# Substitutions in a minibinder against a DUF922 protein

The target is a bacterial DUF922 domain-containing protein.

Target sequence: MSLESHEQFYDIDGSSAGALREQIHRLGPKDGGAARDALTVWTIDWTYAEAHLPDGCSLRNVQVTLTLNTTLPRWAPPAGTPARLIESWRTYLRNVRVHEAGHRAIAEQNARDLLAALLALRGSTCQEVWDGASRTAERVVAEGRARNRAYDVETKHGQTQGVELPP

Starting binder: QLLLDLDDYEAIEKFKFPDDDKDFEEFRQKASEVLPTIRKKFKDDFIVKGRIFLDSDGDPYFLEYVIFKKKN

Predicted structure:
């Protein structure tokens, strides 16, 4: 399995916690219309050939690539910004990265699950193997969505991990 | 493991699940109808590529299959 990881940024320049929170809400990525402090999106690619066996079918040359894209805030503090706010920002951003690492770990597990399932796939015909492979892809989608939602519920979108600028 | 070098291959079929279509069974069936013709013509000399795009909180934006054959 191969992994590619990329970061993108949106720029903010507030000089107070309130201004930064307003900018994050307004400029940050949207997910289903809801503003997020950060967002990680996934692409899973897989390739294979059919292997015709004397009594059935399997897959050969199975490859899986996971591509991750994480969008994060990037702050340019104006002159005169209080040092305490700069330190709070460093802590906040570190905690945002911890939260997004949780989403990335879920994506990695889903990609590994897809690879393992494709490597194990067997059928009486190659049409059955195609159906199995496509159902597996649908299951990975459903499980990935459920795992991400549960992670955000359990962490309250990172609040339990310190994703919050203090007043 | 061997990484597929698509420079030696050309796409001959493409199926994309629309962003607002959540019936994976119908999509799977549409793609499934083409494969017997592909197998008859190319046997095991074709490559299937699948792609899923998913954000961290939403439904998938797309599921895609592309069929490749080796260039002549």

All structures and changes in binding described here are computational predictions, not experimental observations.

## Step 1

S32G/P36E/S56P ranks better than the starting design and becomes the running best. In the binder's helix, G32 loses serine's side-chain hydrogen bond to target Q127 but keeps the backbone one, while E36, like the proline before it, only grazes Q127. In a binder loop, P56 gives up backbone hydrogen bonds to target T40 and N148 and rests against L39, T40, H103 and N148. A rigid ring may suit this site, though no substitution can be credited alone.

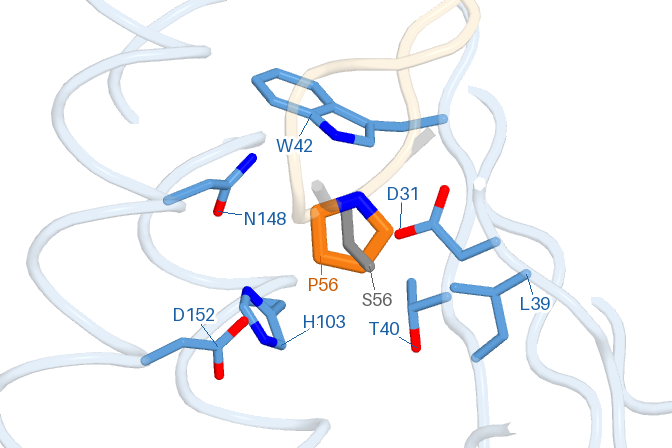
S56P near target L39, T40, H103 and N148, with the old side chain gray, the new one orange and target residues blue. Only one of the repeated predictions is pictured each time, with dashes for its possible hydrogen bonds; some don't hold up in repeat predictions, and the text doesn't count them.

## Step 2

F24Y/R28T/L54D ranks about level with the running best and is not kept. Binder Y24 touches target E138 as phenylalanine did. The shorter T28 still meets target W130 but loses arginine's salt bridge to E138 and its unfavorable proximity to R135. On the binder's interface strand, D54 gains a salt bridge to target R145. Gains and losses may cancel.

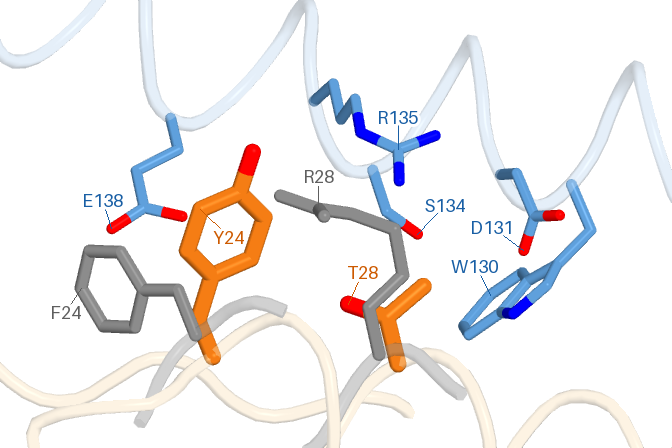
R28T and F24Y beside target W130, D131, S134, R135 and E138.

## Step 3

V48I/F53I leaves the ranking essentially unchanged. Both lie on the binder strand that pairs with a target strand. I48 keeps valine's backbone hydrogen bonding and packing with target Y48, and I53 leans on target T43 instead of V41. Branched hydrophobic residues suit strands, which may explain the tolerance.

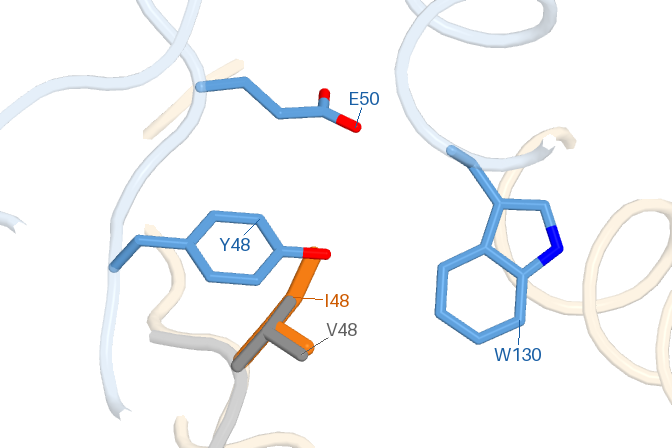
V48I next to target Y48, E50 and W130.

## Step 4

V48M/G50R/I52M ranks far worse. Backbone pairing survives, but binder R50 pushes a long, charged side chain against target W46, Y48 and W130, where glycine had none. M48 also reaches W130, and M52 loses isoleucine's packing on target W46. Binder R28 loses packing on the target helix, suggesting that the added bulk crowds the interface.

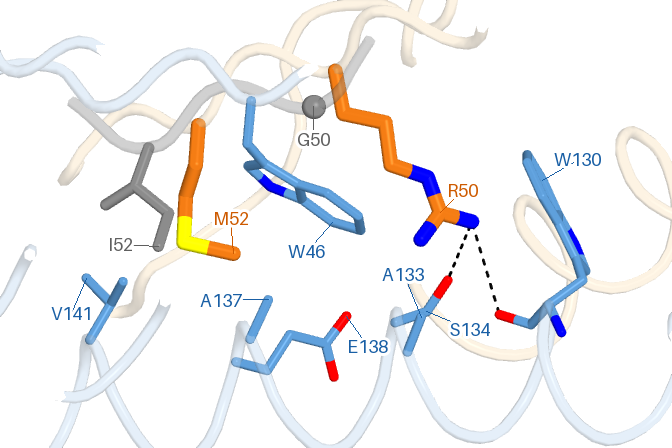
I52M and G50R among target W46, W130, S134, A137 and V141.

## Step 5

With L4Y/A31Y/R39K, the design ranks much worse. Binder Y4 loses leucine's contact with target T47, and Y31 only brushes W130, against which alanine sat closely. K39 keeps the salt bridge to target E50 but loses the hydrogen bonds to Q127 and the backbone of C126. Lysine's single amine probably cannot bridge as many partners as arginine's guanidinium, although the tyrosines may share the blame.

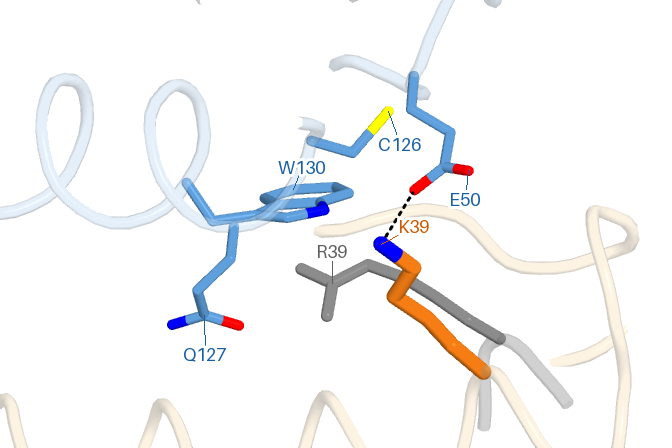
R39K near target E50, C126, Q127 and W130.

## Step 6

R39K/F53L/P56L also ranks far below the running best. Binder K39 again holds only the salt bridge to target E50. L53 loses the packing on target V41, and L56 retains only L39 among proline's partners. Two large drops now share R39K, making it a suspect, though it is not tested alone.

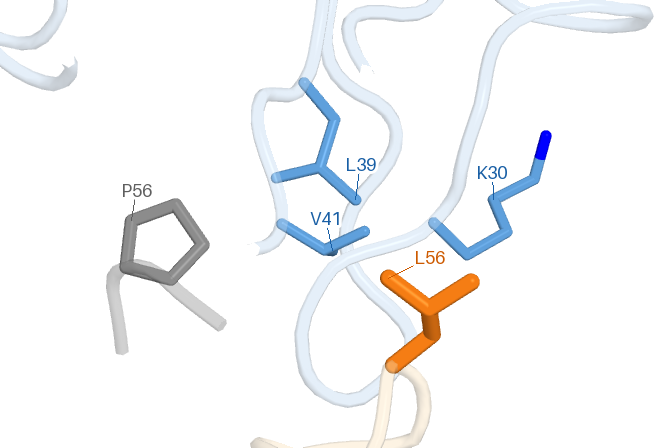
P56L near target K30, L39 and V41, with the old binder laid onto the new pose.

## Step 7

The pair G50K/Y65V ranks much worse. Binder K50 lies against target W46 and W130 and hydrogen bonds to S134. On a neighboring binder strand, V65 touches only W130, whereas tyrosine also covered W46 and S134. As in step 4, a long cation replaces glycine beside aromatic rings, and its new contacts apparently fail to repay the disruption.

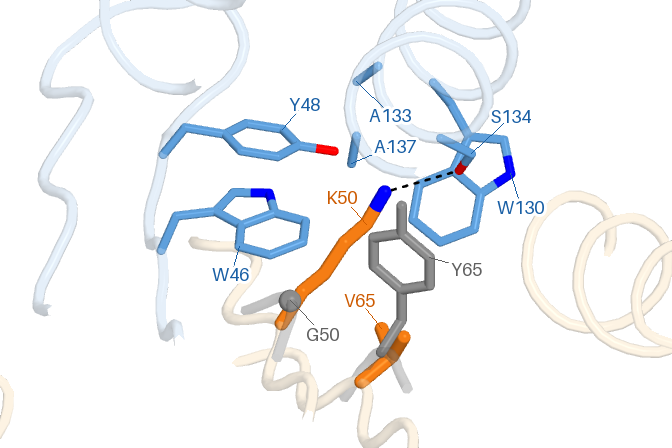
G50K and Y65V around target W46, Y48, W130 and S134.

## Step 8

F17L/L35G drops to a far worse rank. Binder position 17 has no stable target contact either way, so any effect there is presumably on the fold. In the binder helix, G35 removes leucine's packing on target W130, and R28 loses its hold on that residue too. Glycine probably costs both hydrophobic cover and helix stability.

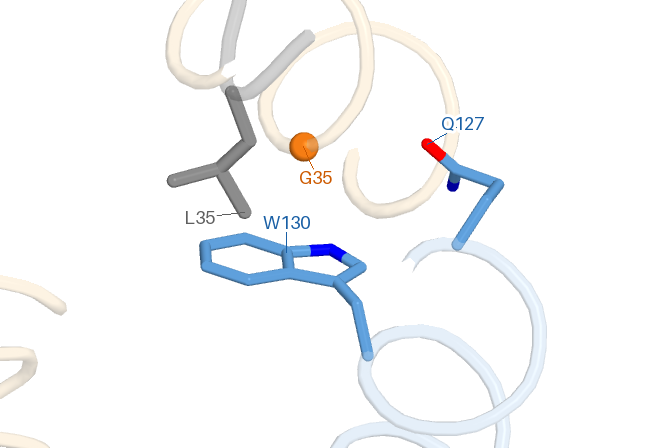
L35G opposite target Q127 and W130.

## Step 9

For V48K/L54M, the ranking is far worse. Binder K48 gains a salt bridge to target E50 and reaches W130, while binder R28 and A31 lose contact with that tryptophan. M54 keeps leucine's contacts with target W42 and R145 but not G144. The lysine may unsettle the helix's seat on W130, though methionine's part is unresolved.

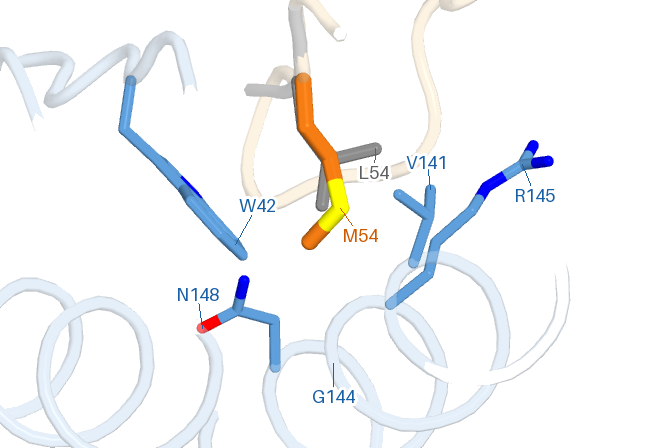
L54M beside target W42, V141, G144 and R145.

## Step 10

R28V/D57E makes no real difference to the ranking. Binder V28 still packs on target W130, D131 and S134, without the salt bridge to E138 or the like charge of R135 to contend with. As in step 2, arginine looks dispensable here. In the binder loop, E57 repeats aspartate's compromise: a salt bridge to target R36, close to the acidic D31 and D152.

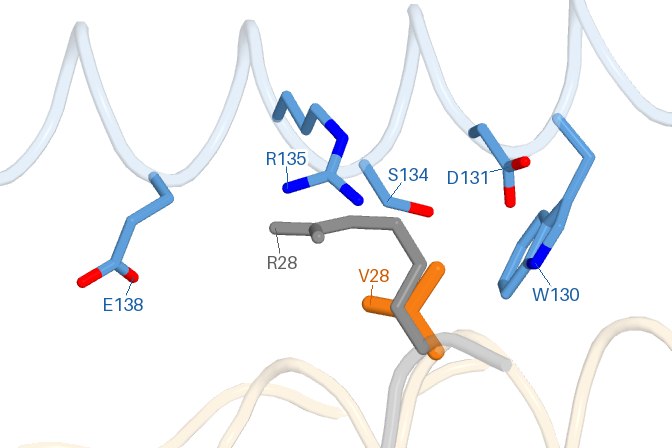
R28V facing target W130, D131, S134, R135 and E138.

## Step 11

F24I/P56F ranks on a par with the running best. Binder I24 preserves the contact with target E138. F56 packs only on target L39, and binder L54 loses its backbone pairing with W42. Proline therefore seems replaceable, which strengthens the suspicion of R39K in step 6.

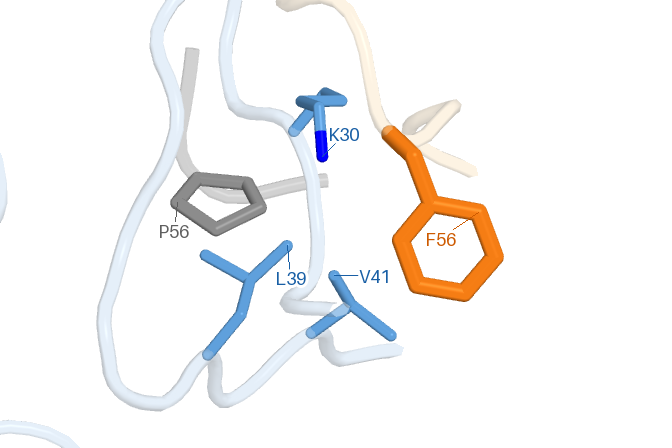
P56F near target K30, L39 and V41, with the old binder laid onto the new pose.

## Step 12

V48I/D57Y/L63I ranks neither better nor worse. Binder I48 keeps its pairing with target Y48, and I63 shifts from target W46 to E138 and V141. Y57 exchanges the salt bridge to target R36 for broader packing and hydrogen bonds to D152 and H157. Relief of repulsion may just offset the lost ion pair.

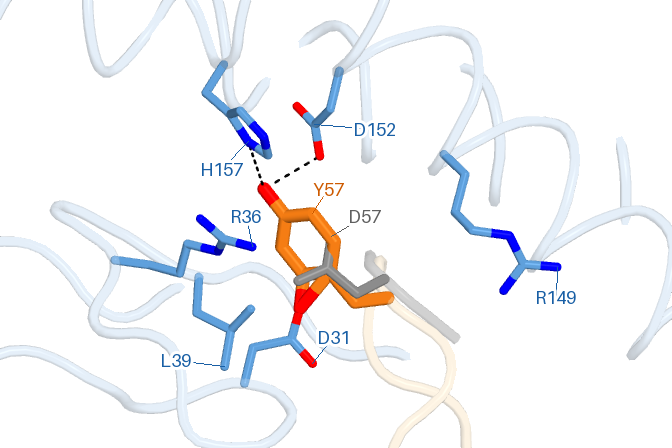
D57Y among target D31, R36, L39, D152 and H157.

## Step 13

F17L/F24R/R39Q ranks far worse. Binder L17 now touches target E138, and R24 forms a salt bridge with it. The neutral Q39 turns to target H52, abandoning E50, C126 and Q127. Every replacement of binder R39 has accompanied a large drop, although F17L also appeared in step 8 and may contribute.

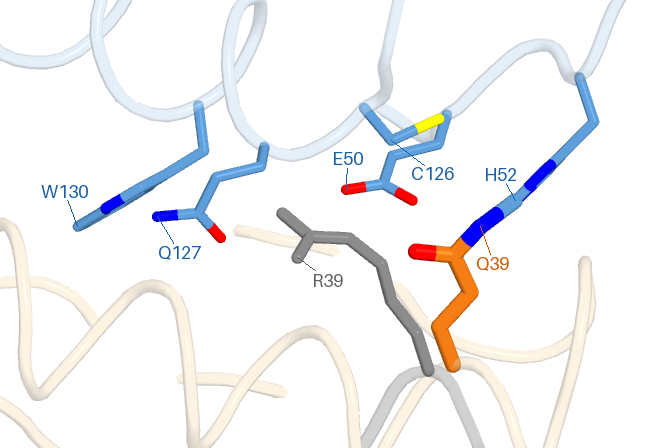
R39Q near target E50, H52, C126 and Q127.

## Step 14

L54D/D55S ranks better and is carried forward as the running best. Binder D54 keeps its backbone pairing and packing with target W42 and forms a salt bridge to R145, while binder D59 loses its own. S55 replaces an acid close to target D31 with a hydrogen bond to it. L54D brought no net gain among different partners in step 2, so removing that repulsion, or moving the charge one position along, may be what helps.

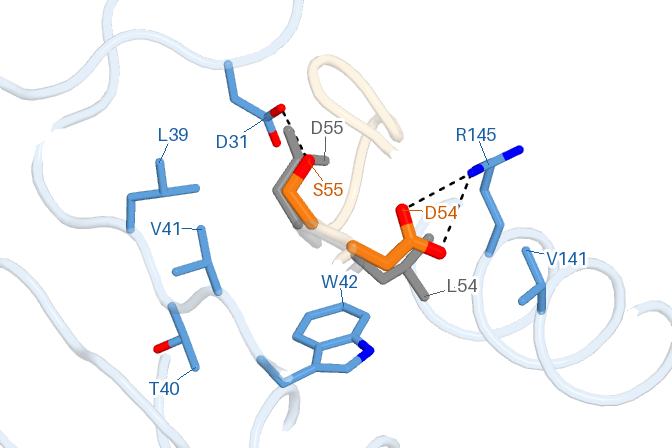
L54D and D55S beside target D31, V41, W42 and R145.

## Step 15

Against the new running best, F53I/D57Y ranks about the same. Binder I53 again moves from target V41 to T43. Y57 loses the salt bridge to target R36 but packs on R36, R149 and H157 and hydrogen bonds to D152, apparently another even trade.

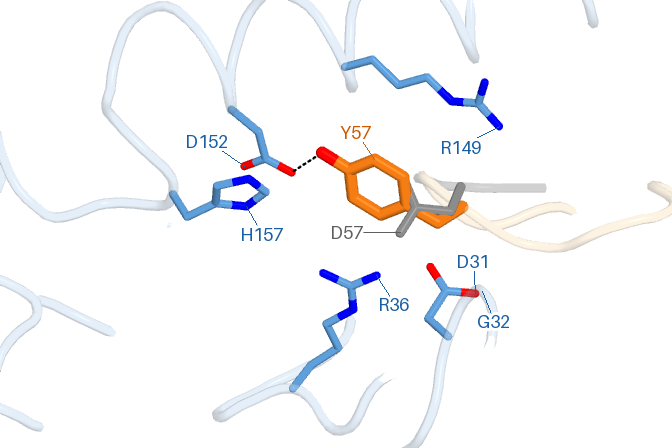
D57Y among target D31, R36, R149, D152 and H157.

## Step 16

F24Y/F53I/D57Y yields no appreciable change in rank. Binder I53 and Y57 behave much as in step 15. Y24 keeps phenylalanine's contact with target E138 but not those with S134 and R135, suggesting that this position needs no exact fit.

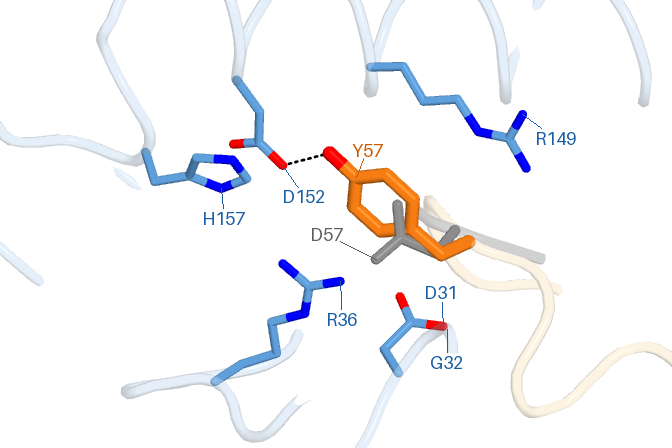
D57Y beside target D31, R36, R149 and D152.

## Step 17

The ranking holds steady with L4I/D57Y/D59F. Near the binder's N terminus, I4 touches target N61, whereas leucine only skimmed T47. Y57 again hydrogen bonds to target D152, and F59 swaps a contact with target G32 for a backbone hydrogen bond to D31. The extra aromatic surface brings no evident benefit.

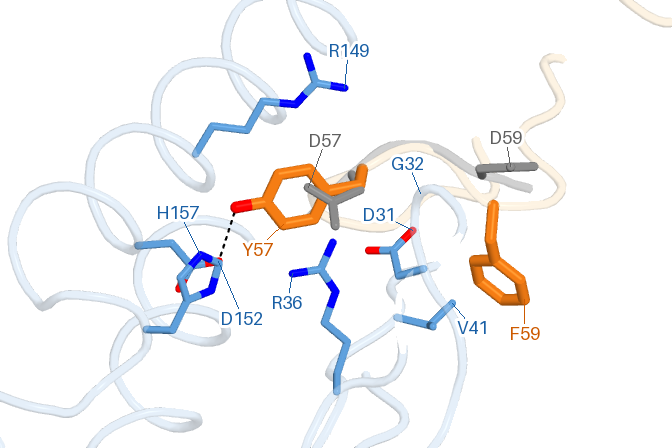
D57Y and D59F near target D31, G32, R36 and D152.

## Step 18

A31V/G58A/F62I ranks level with the running best. Binder V31 packs on target W130 as alanine did, unlike the much larger tyrosine of step 5. In the loop, A58 gains backbone hydrogen bonds to target D31 and R145, and position 62 remains away from the target. The contacts do not explain why these bonds bring no gain.

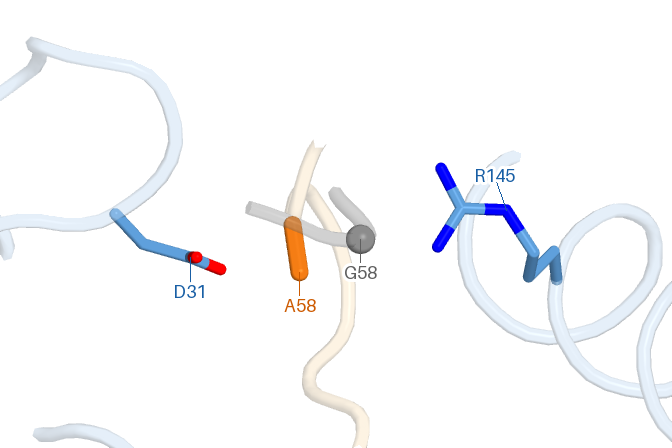
G58A near target D31 and R145.

## The resulting design

The best design overall comes from step 14. It carries S32G/P36E/L54D/D55S/S56P and ranks better than the start, with a confidently predicted interface.

Final binder: QLLLDLDDYEAIEKFKFPDDDKDFEEFRQKAGEVLETIRKKFKDDFIVKGRIFDSPDGDPYFLEYVIFKKKN

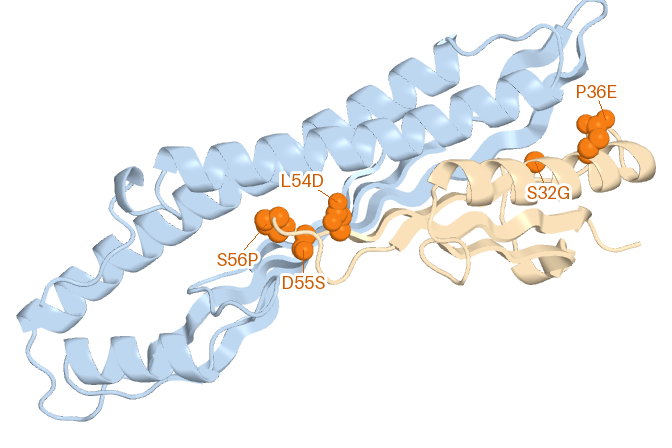
The whole final complex, with the target pale blue, the binder pale orange and side chains that differ from the start as orange spheres.

## What the target wants

The predictions favor a binder strand whose positions 48, 50, 52 and 54 pair through their backbones with target Y48, W46, I44 and W42. The preferred side chains are valine or isoleucine at 48, glycine at 50 and isoleucine at 52. Designs with lysine or methionine at 48, or a long cation at 50, all rank far worse.

Target W130 appears best covered by binder L35, Y65 and a small residue at 31. Binder R39 is favored for linking target E50, C126 and Q127. Lysine or glutamine there, tyrosine at 31, glycine at 35 and valine at 65 are best avoided, though each was tried only alongside other substitutions.

At the strand's far end, the predictions favor an acid at binder 54 facing target R145, together with a small, neutral hydrogen-bonding residue at 55 beside target D31. Binder positions 24, 28, 53, 56 and 57 tolerate some variety, and additional contacts alone do not ensure stronger predicted binding.